The target was the Por secretion system C-terminal sorting domain from Chryseobacterium.

Target sequence: MGTLGTSEISNEKKKKNTINIYPNPVKDILYIKSSNEVTKAEIYDTVGRVINSMGVKENTVNVSDLPKGNYLIKLFLKDKVSVQKFIKD

Starting nanobody, numbered sequentially along the chain: QVQLQESGGGLVQPGGSLRLSCAASGSGFADYDMGWYRQPPGKQREWVATITDDGFTFYADSVKGRFAISRDNAKNTVYLQMNDLKPEDTAVYYCNAERGLDDSWGQGTQVTVSS

The two are predicted to dock like this:
């Protein structure tokens, strides 16, 4: 006897992509916690100029060479781009 | 949490222009980063543009120089001005709102660029 599932209703409301970066402020290594794989990161200054573009390795981004200040980081996922803010200490 | 409704899609000739709107309801619109995504026929959804809560803009290379994202916090609305449209811009366009762990999507509006 086959039974068809009815689980689709609760799972179709919204797809959640959760991304956190830490620590903030950061000194050397920015860690990325994400439910989806992050493959690339781009770092921008507060006037929108790209500072660095890099592949993401082990969910980390090395920011040790950045001057102290405020930055934006654009994180590339498979089907989404997320922009986060951080402070370099 | 916000709810999003896109509008402004339609049929347009190559080289033409359209402006998409995304109206938000709920609270806290000014705190969200807003974005536009598109899904071409038979393809995966792809990122188009983002505007941060404080007004920084970012664009996919394929639309840079042709599309402009903007927001009006008084009207709880984000816009996508699409100029010099090409057949490859044909897609369902989706509005996205993101704040920390919040990630909300609209229903989509169809844009068709056809000669």
């Amino acid at each position: 006897m086959g039974t068809l599932g009815t689980s689709e209703i609760s799972n179709e409301k919204k797809k959640k992509n959760t991304i956190n970066i830490y620590p903030n402020p950061v000194k050397d290594i920015l860690y990325i916690k994400s439910s989806n794989e992050v493959t690339k990161a781009e770092i921008y200054d507060t006037v929108g100029r790209v500072i660095n573009s890099m592949g993401v390795k082990e969910n980390t981004v090395n920011v040790s060479d950045l001057p102290k200040g405020n930055y934006l980081i654009k994180l590339f996922l498979k089907d989404k781009v997320s922009v986060q803010k951080f402070i370099k200490d | 949490q916000v709810q999003l409704q896109e509008s402004g899609g339609g049929l347009v000739q190559p080289g033409g222009s359209l402006r998409l709107s995304c109206a938000a309801s709920g609270s806290g619109f000014a705190d969200y980063d807003m974005g536009w995504y598109r899904q071409p026929p038979g393809k995966q959804r792809e990122w188009v543009a983002t505007i941060t809560d404080d007004g920084f803009t970012f664009y996919a290379d394929s639309v840079k120089g042709r599309f402009a994202i903007s927001r009006d916090n008084a009207k709880n609305t984000v816009y996508l001005q699409m100029n010099d449209l090409k057949p490859e811009d044909t897609a369902v366009y989706y509005c996205n709102a993101e704040r920390g762990l919040d990630d909300s999507w609209g229903q989509g509006t169809q844009v068709t660029v056809s000669s």

All structures and binding effects described here were computed, not measured.

## Position 57

The T57I mutant was predicted to bind more tightly and became the incumbent. Neither threonine nor isoleucine at this CDR2 position kept lasting contact with the target, so the contacts did not explain the gain.

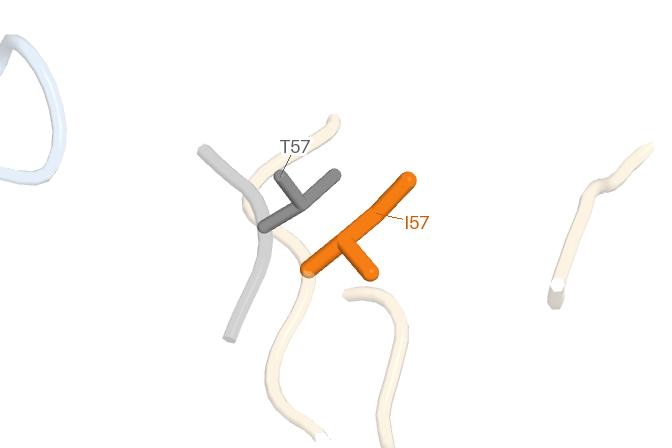
T57I, with no target residue near enough to draw; close-ups show old side chains in gray, new ones in orange and target residues in blue. These views use one predicted model apiece and draw its polar contacts as dashes; the text follows the consensus of the predictions, so the two can differ.

## Positions 58 and 96

F58H/N96G ranked far worse. In the incumbent, CDR2's F58 lay against the target's Y44, L72, K74 and V83, and CDR3's N96 hydrogen-bonded to target K80. The mutant could not be placed reliably. A polar ring may have suited that largely nonpolar patch poorly, and glycine had no side chain to offer K80, but the two effects were not separable.

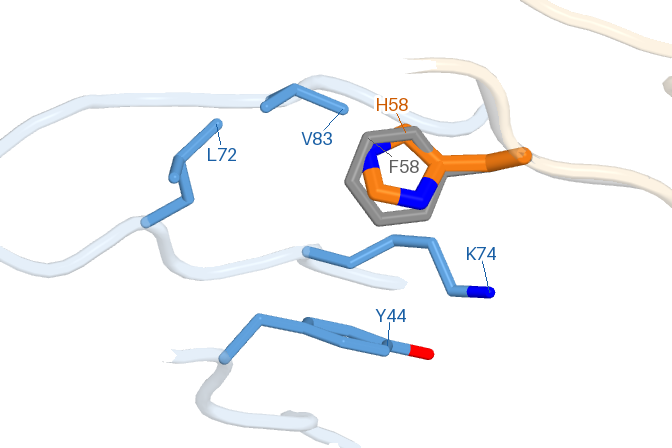
F58H overlaid on the earlier pose, with target Y44, L72, K74 and V83.

## Positions 52 and 103

T52A/D103E brought a large predicted loss. T52 in CDR2 had rested on target V83, and D103 in CDR3 had formed a salt bridge with target K80. No dependable complex emerged. Either the smaller side chain at 52 or the longer acid at 103 could have been responsible.

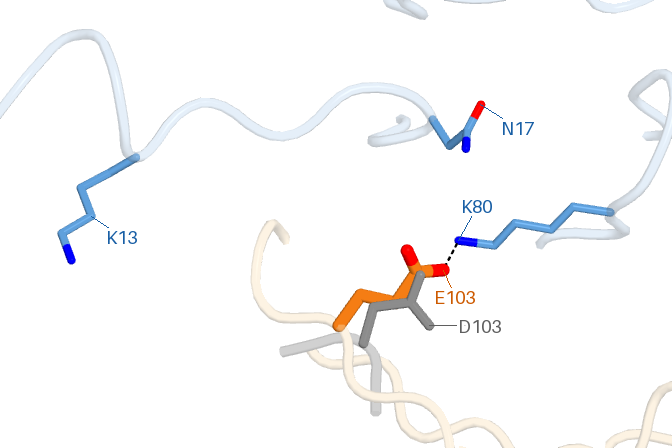
D103E with target K13, N17 and K80.

## Position 96

N96A was predicted to be harmful. The asparagine's hydrogen bond to target K80 disappeared, alanine made no persistent contact, and the binder moved. This suggested that a polar partner for that lysine helped to hold the arrangement.

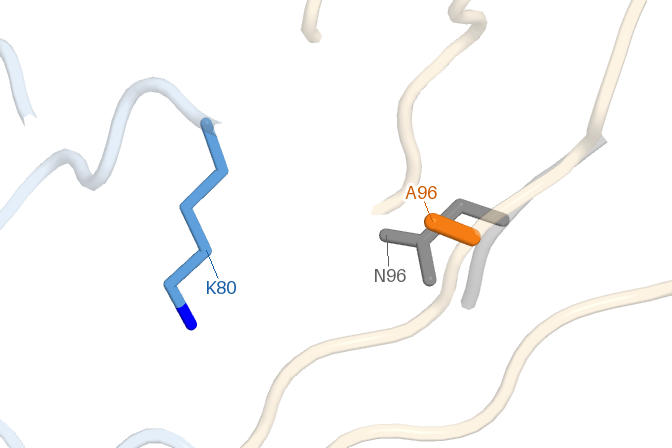
N96A with target K80.

## Position 101

With L101D, predicted binding was improved, and the edit was kept. The CDR3 leucine had only grazed target N17, and the aspartate only grazed target K16 and T18. An acid may have suited this lysine-rich stretch, though such faint contacts gave no firm explanation.

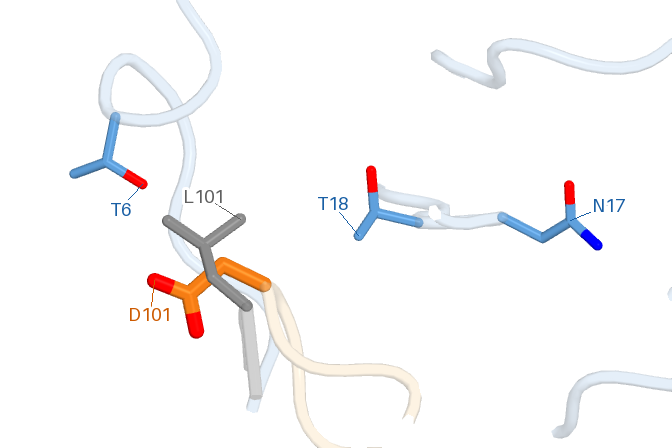
L101D with target T6, N17 and T18.

## Position 98

The E98I mutant was predicted to bind much more weakly. In CDR3, E98 had lain against target K80, paired with its charge and hydrogen-bonded to target S82. Isoleucine could supply neither polar interaction, which probably explained why no credible pose was found.

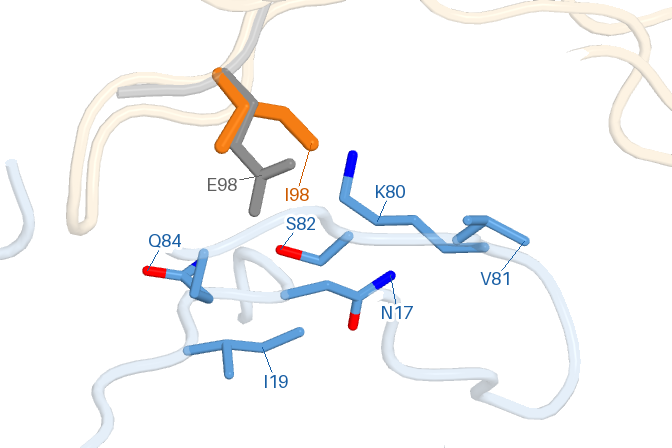
E98I overlaid on the earlier pose, with target residues including K80 and S82.

## Position 58

F58Y was predicted to be very harmful. F58 had sat against the target's Y44, K74 and V83, and with tyrosine the model reached no trustworthy placement. The only addition was a hydroxyl, so the site seemed intolerant of extra length or polarity.

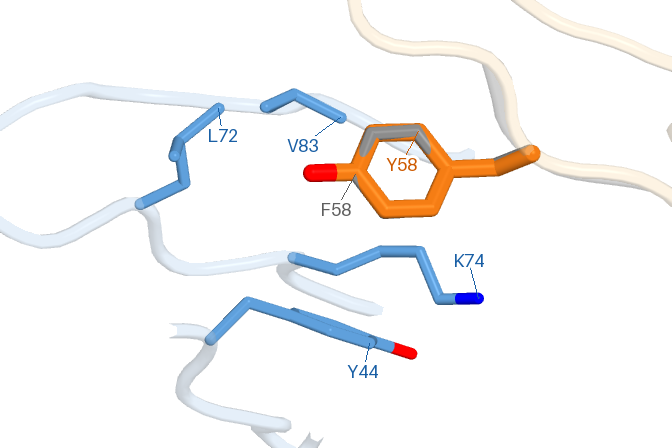
F58Y overlaid on the earlier pose, with target Y44, L72, K74 and V83.

## Positions 58, 98 and 99

F58I/E98D/R99L produced a large predicted gain and became the incumbent. The binder settled differently. I58 stayed against target Y44 and K74, while the binder's T50 now covered target V83 and its D54 leaned on target K85. D98 kept the salt bridge to target K80 and the hydrogen bond to S82, and nestled against that serine.

R99 had made no lasting contact, whereas L99 lay along target K15 and K16 and bonded to T18 through its backbone. The backbone of the binder's G100 also reached target N17. A shorter acid, or removal of a positive charge near lysines, may have let CDR3 draw closer, but no single edit could be credited.

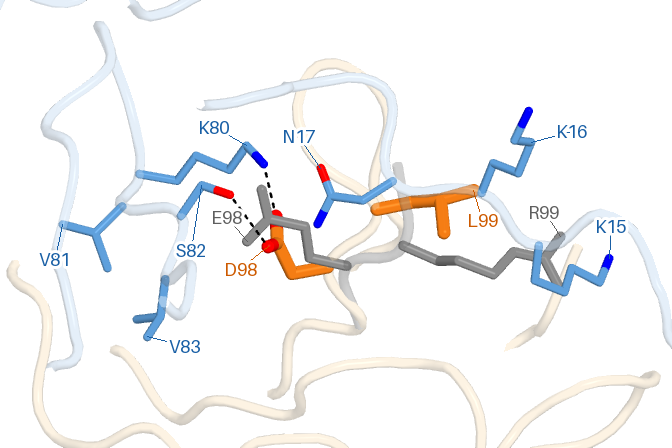
E98D and R99L, with the old binder overlaid on the new pose and target residues including K15, K16, K80 and S82.

## Position 100

G100Y ranked far below the incumbent. The glycine backbone had hydrogen-bonded to target N17 and K80; tyrosine instead met target K15 and made a backbone bond to T18. The binder also lost D98's bond to target S82 and L99's backbone bonds to T18. Glycine's small size or conformational freedom probably allowed the loop to fit.

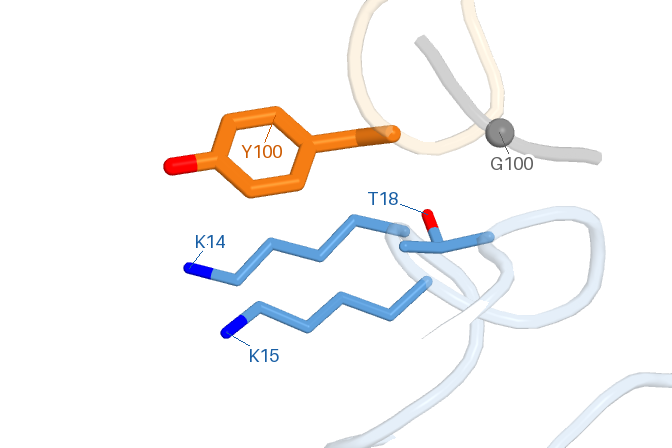
G100Y, with the old binder overlaid on the new pose and target K14, K15 and T18.

## Position 99

Predicted binding was reduced by L99P. Proline still touched target K15 and K16, but the backbone bonds to T18 vanished, plausibly because proline lacks an amide hydrogen and constrains the chain. The binder moved, and G100 lost its bond to target N17, as did D101 to target T18 and S34. New links from binder D33 to target K15 and binder N96 to target K80 evidently did not compensate.

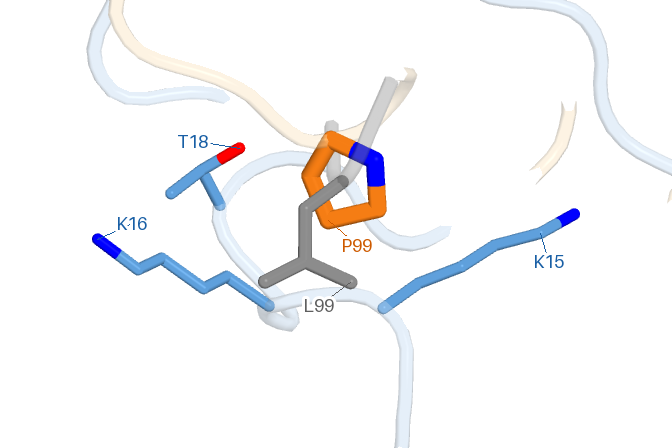
L99P, with the old binder overlaid on the new pose and target K15, K16 and T18.

## Positions 52, 99 and 101

The T52Y/L99Y/D101Q mutant was predicted to bind far more weakly. T52 had only skimmed target V83 and K85, while L99 met K15, K16 and T18. D101 was by now well engaged, lying near target I19 and hydrogen-bonding to T18, S34, S35 and N36. No reliable pose remained. The bulky rings or the loss of the short acid could each have disrupted the fit.

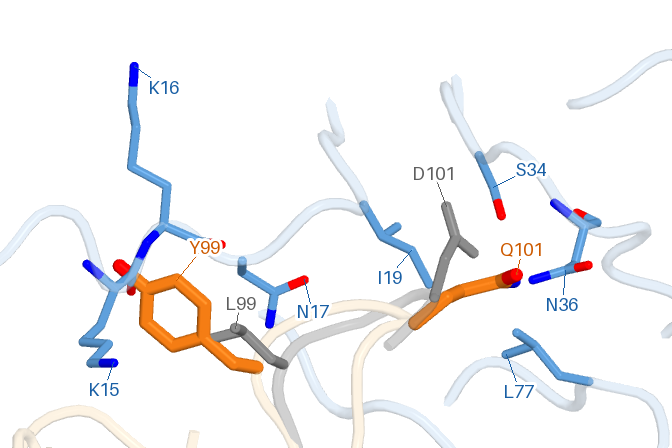
D101Q and L99Y overlaid on the earlier pose, with target residues including K15, K16, S34 and N36.

## Position 98 again

D98Q gave a large predicted loss. Aspartate's salt bridge to target K80 and hydrogen bond to S82 gave way to glancing contact with K80, V81 and S82. Backbone bonds from binder L99 to target T18 and binder G100 to target N17 went too. A longer, neutral amide apparently could not anchor the loop.

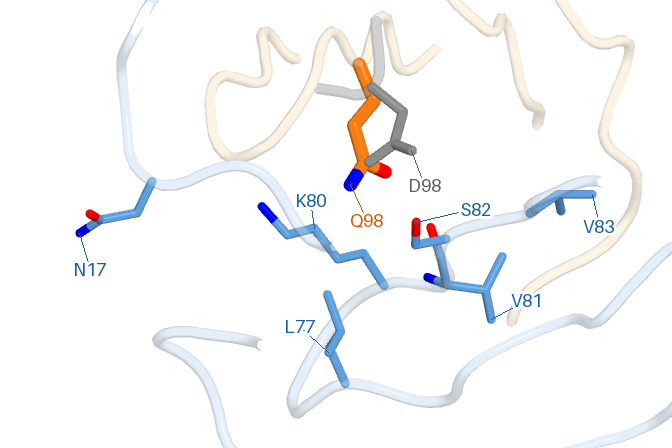
D98Q with target residues including N17, K80, V81 and S82.

## Position 99 again

L99G was predicted to be harmless, ranking about level, and the incumbent stayed. Side-chain contact with target K15 and K16 was lost, but the backbone bonds to T18 survived, and binder D101 added hydrogen bonds to target T18 and N36. Taken with the proline result, this implied that the backbone at 99 mattered more than the leucine side chain.

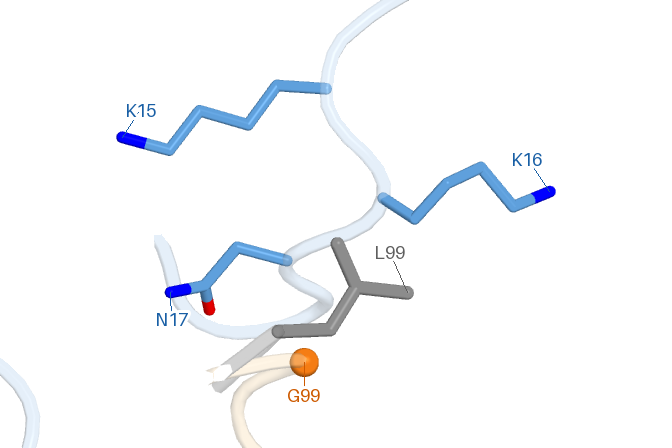
L99G with target K15, K16 and N17.

## Positions 98, 99 and 101

D98E/L99R/D101F ranked much worse. The binder changed position, although E98 retained the bonds to target K80 and S82. R99 gave up leucine's contacts with target K15, K16 and T18. F101 lay against target T18 and N20 in place of aspartate's polar network around S34, S35 and N36, and binder G100 lost its bonds to target N17 and K80. Keeping an acid at 98 was thus not enough, though the blame could not be divided.

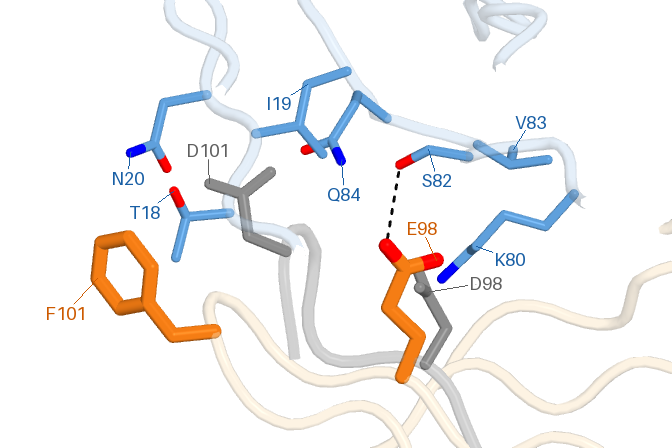
D101F and D98E, with the old binder overlaid on the new pose and target residues including T18, N20, K80 and S82.

## Positions 32 and 56

Y32L/F56Y was predicted to be helpful and was carried forward. In CDR1, Y32 had merely brushed target K15, whereas L32 rested against K16. In CDR2, Y56 kept phenylalanine's contacts with target T46, L72 and K85. Binder D101 gained a hydrogen bond to target T18 while loosening from S34 and S35. Leucine may have fitted the lysine's hydrocarbon stem well, but neither edit was tested alone.

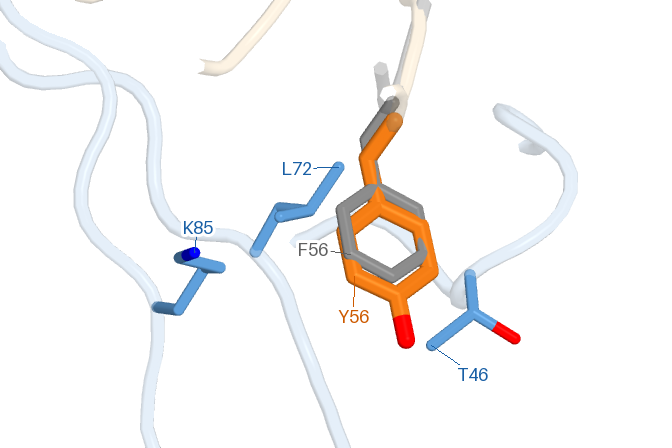
F56Y with target T46, L72 and K85.

## Position 98 revisited

With D98L, predicted binding was greatly reduced. Aspartate had paired with target K80 and hydrogen-bonded to N17 and S82; leucine only lay against S82. The binder shifted, and L99 and D101 lost their backbone bonds to target T18, while binder T52 picked up target V83 and binder N96 picked up K80. Like isoleucine and glutamine, leucine lacked the negative charge this site seemed to need.

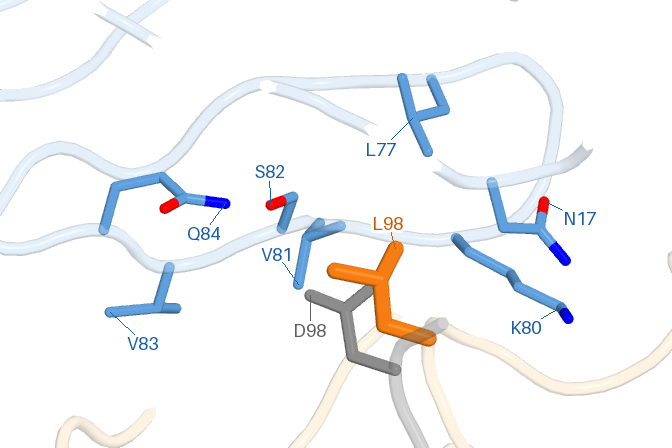
D98L with target residues including N17, K80 and S82.

## Positions 28, 50 and 53

The G28E/T50L/D53W mutant ranked worse. In CDR1, E28 turned a faint contact with target K16 into a salt bridge. In CDR2, L50 covered target V83 as threonine had, and W53 abandoned the salt bridge to target K85 to lie against K13. Binder D98 gained a bond to the V83 backbone, but binder I58 lost touch with V83 and D101 lost its bond to target S35. Losing the K85 pairing may have been costly, though no mutant isolated it.

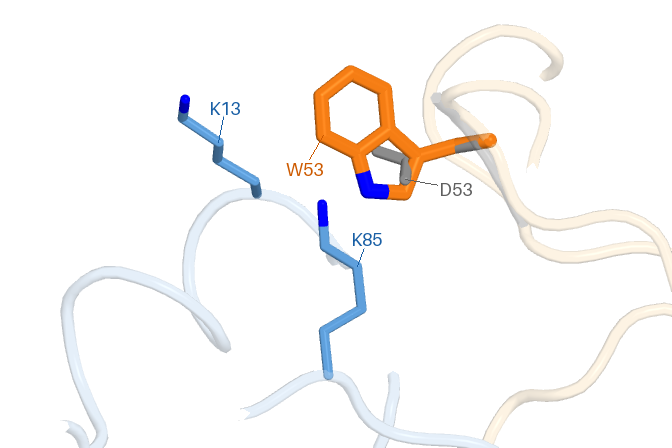
D53W with target K13 and K85.

## What the predictions favored

The best design carried Y32L/F56Y/T57I/F58I/E98D/R99L/L101D. It ranked far better than the start, and its interface was modelled with confidence.

Final sequence: QVQLQESGGGLVQPGGSLRLSCAASGSGFADLDMGWYRQPPGKQREWVATITDDGYIIYADSVKGRFAISRDNAKNTVYLQMNDLKPEDTAVYYCNADLGDDDSWGQGTQVTVSS

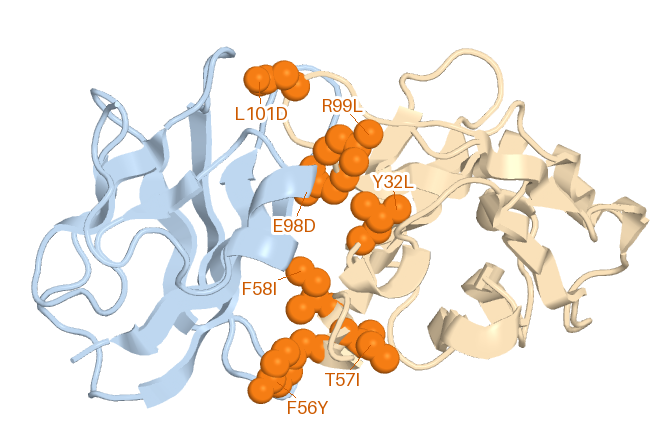
The final complex, with the target in pale blue, the binder in pale orange and side chains that differ from the start as orange spheres.

The predictions favored a CDR3 anchored by an acid at 98, aspartate in the best design, facing target K80, S82 and N17. Beside it, they favored a backbone at 99 free to bond with target T18, glycine at 100, and aspartate at 101 near target T18, S35 and N36. Binder D103 also paired with target K80, and D53 and D54 with K85.

Nonpolar contact came from binder W47, T50, Y56 and I58, spread over target Y44, T46, L72, K74, V81 and V83. Binder Y37 met target K80 and V81, and L32 met K16.

The predictions disfavored uncharged residues at 98, proline at 99, a bulky ring at 100 and, in the earlier pose, tyrosine at 58 and alanine at 96. Evidence against changing 52, 53 or 103, or replacing the aspartate at 101, was less certain because it came only from combined edits.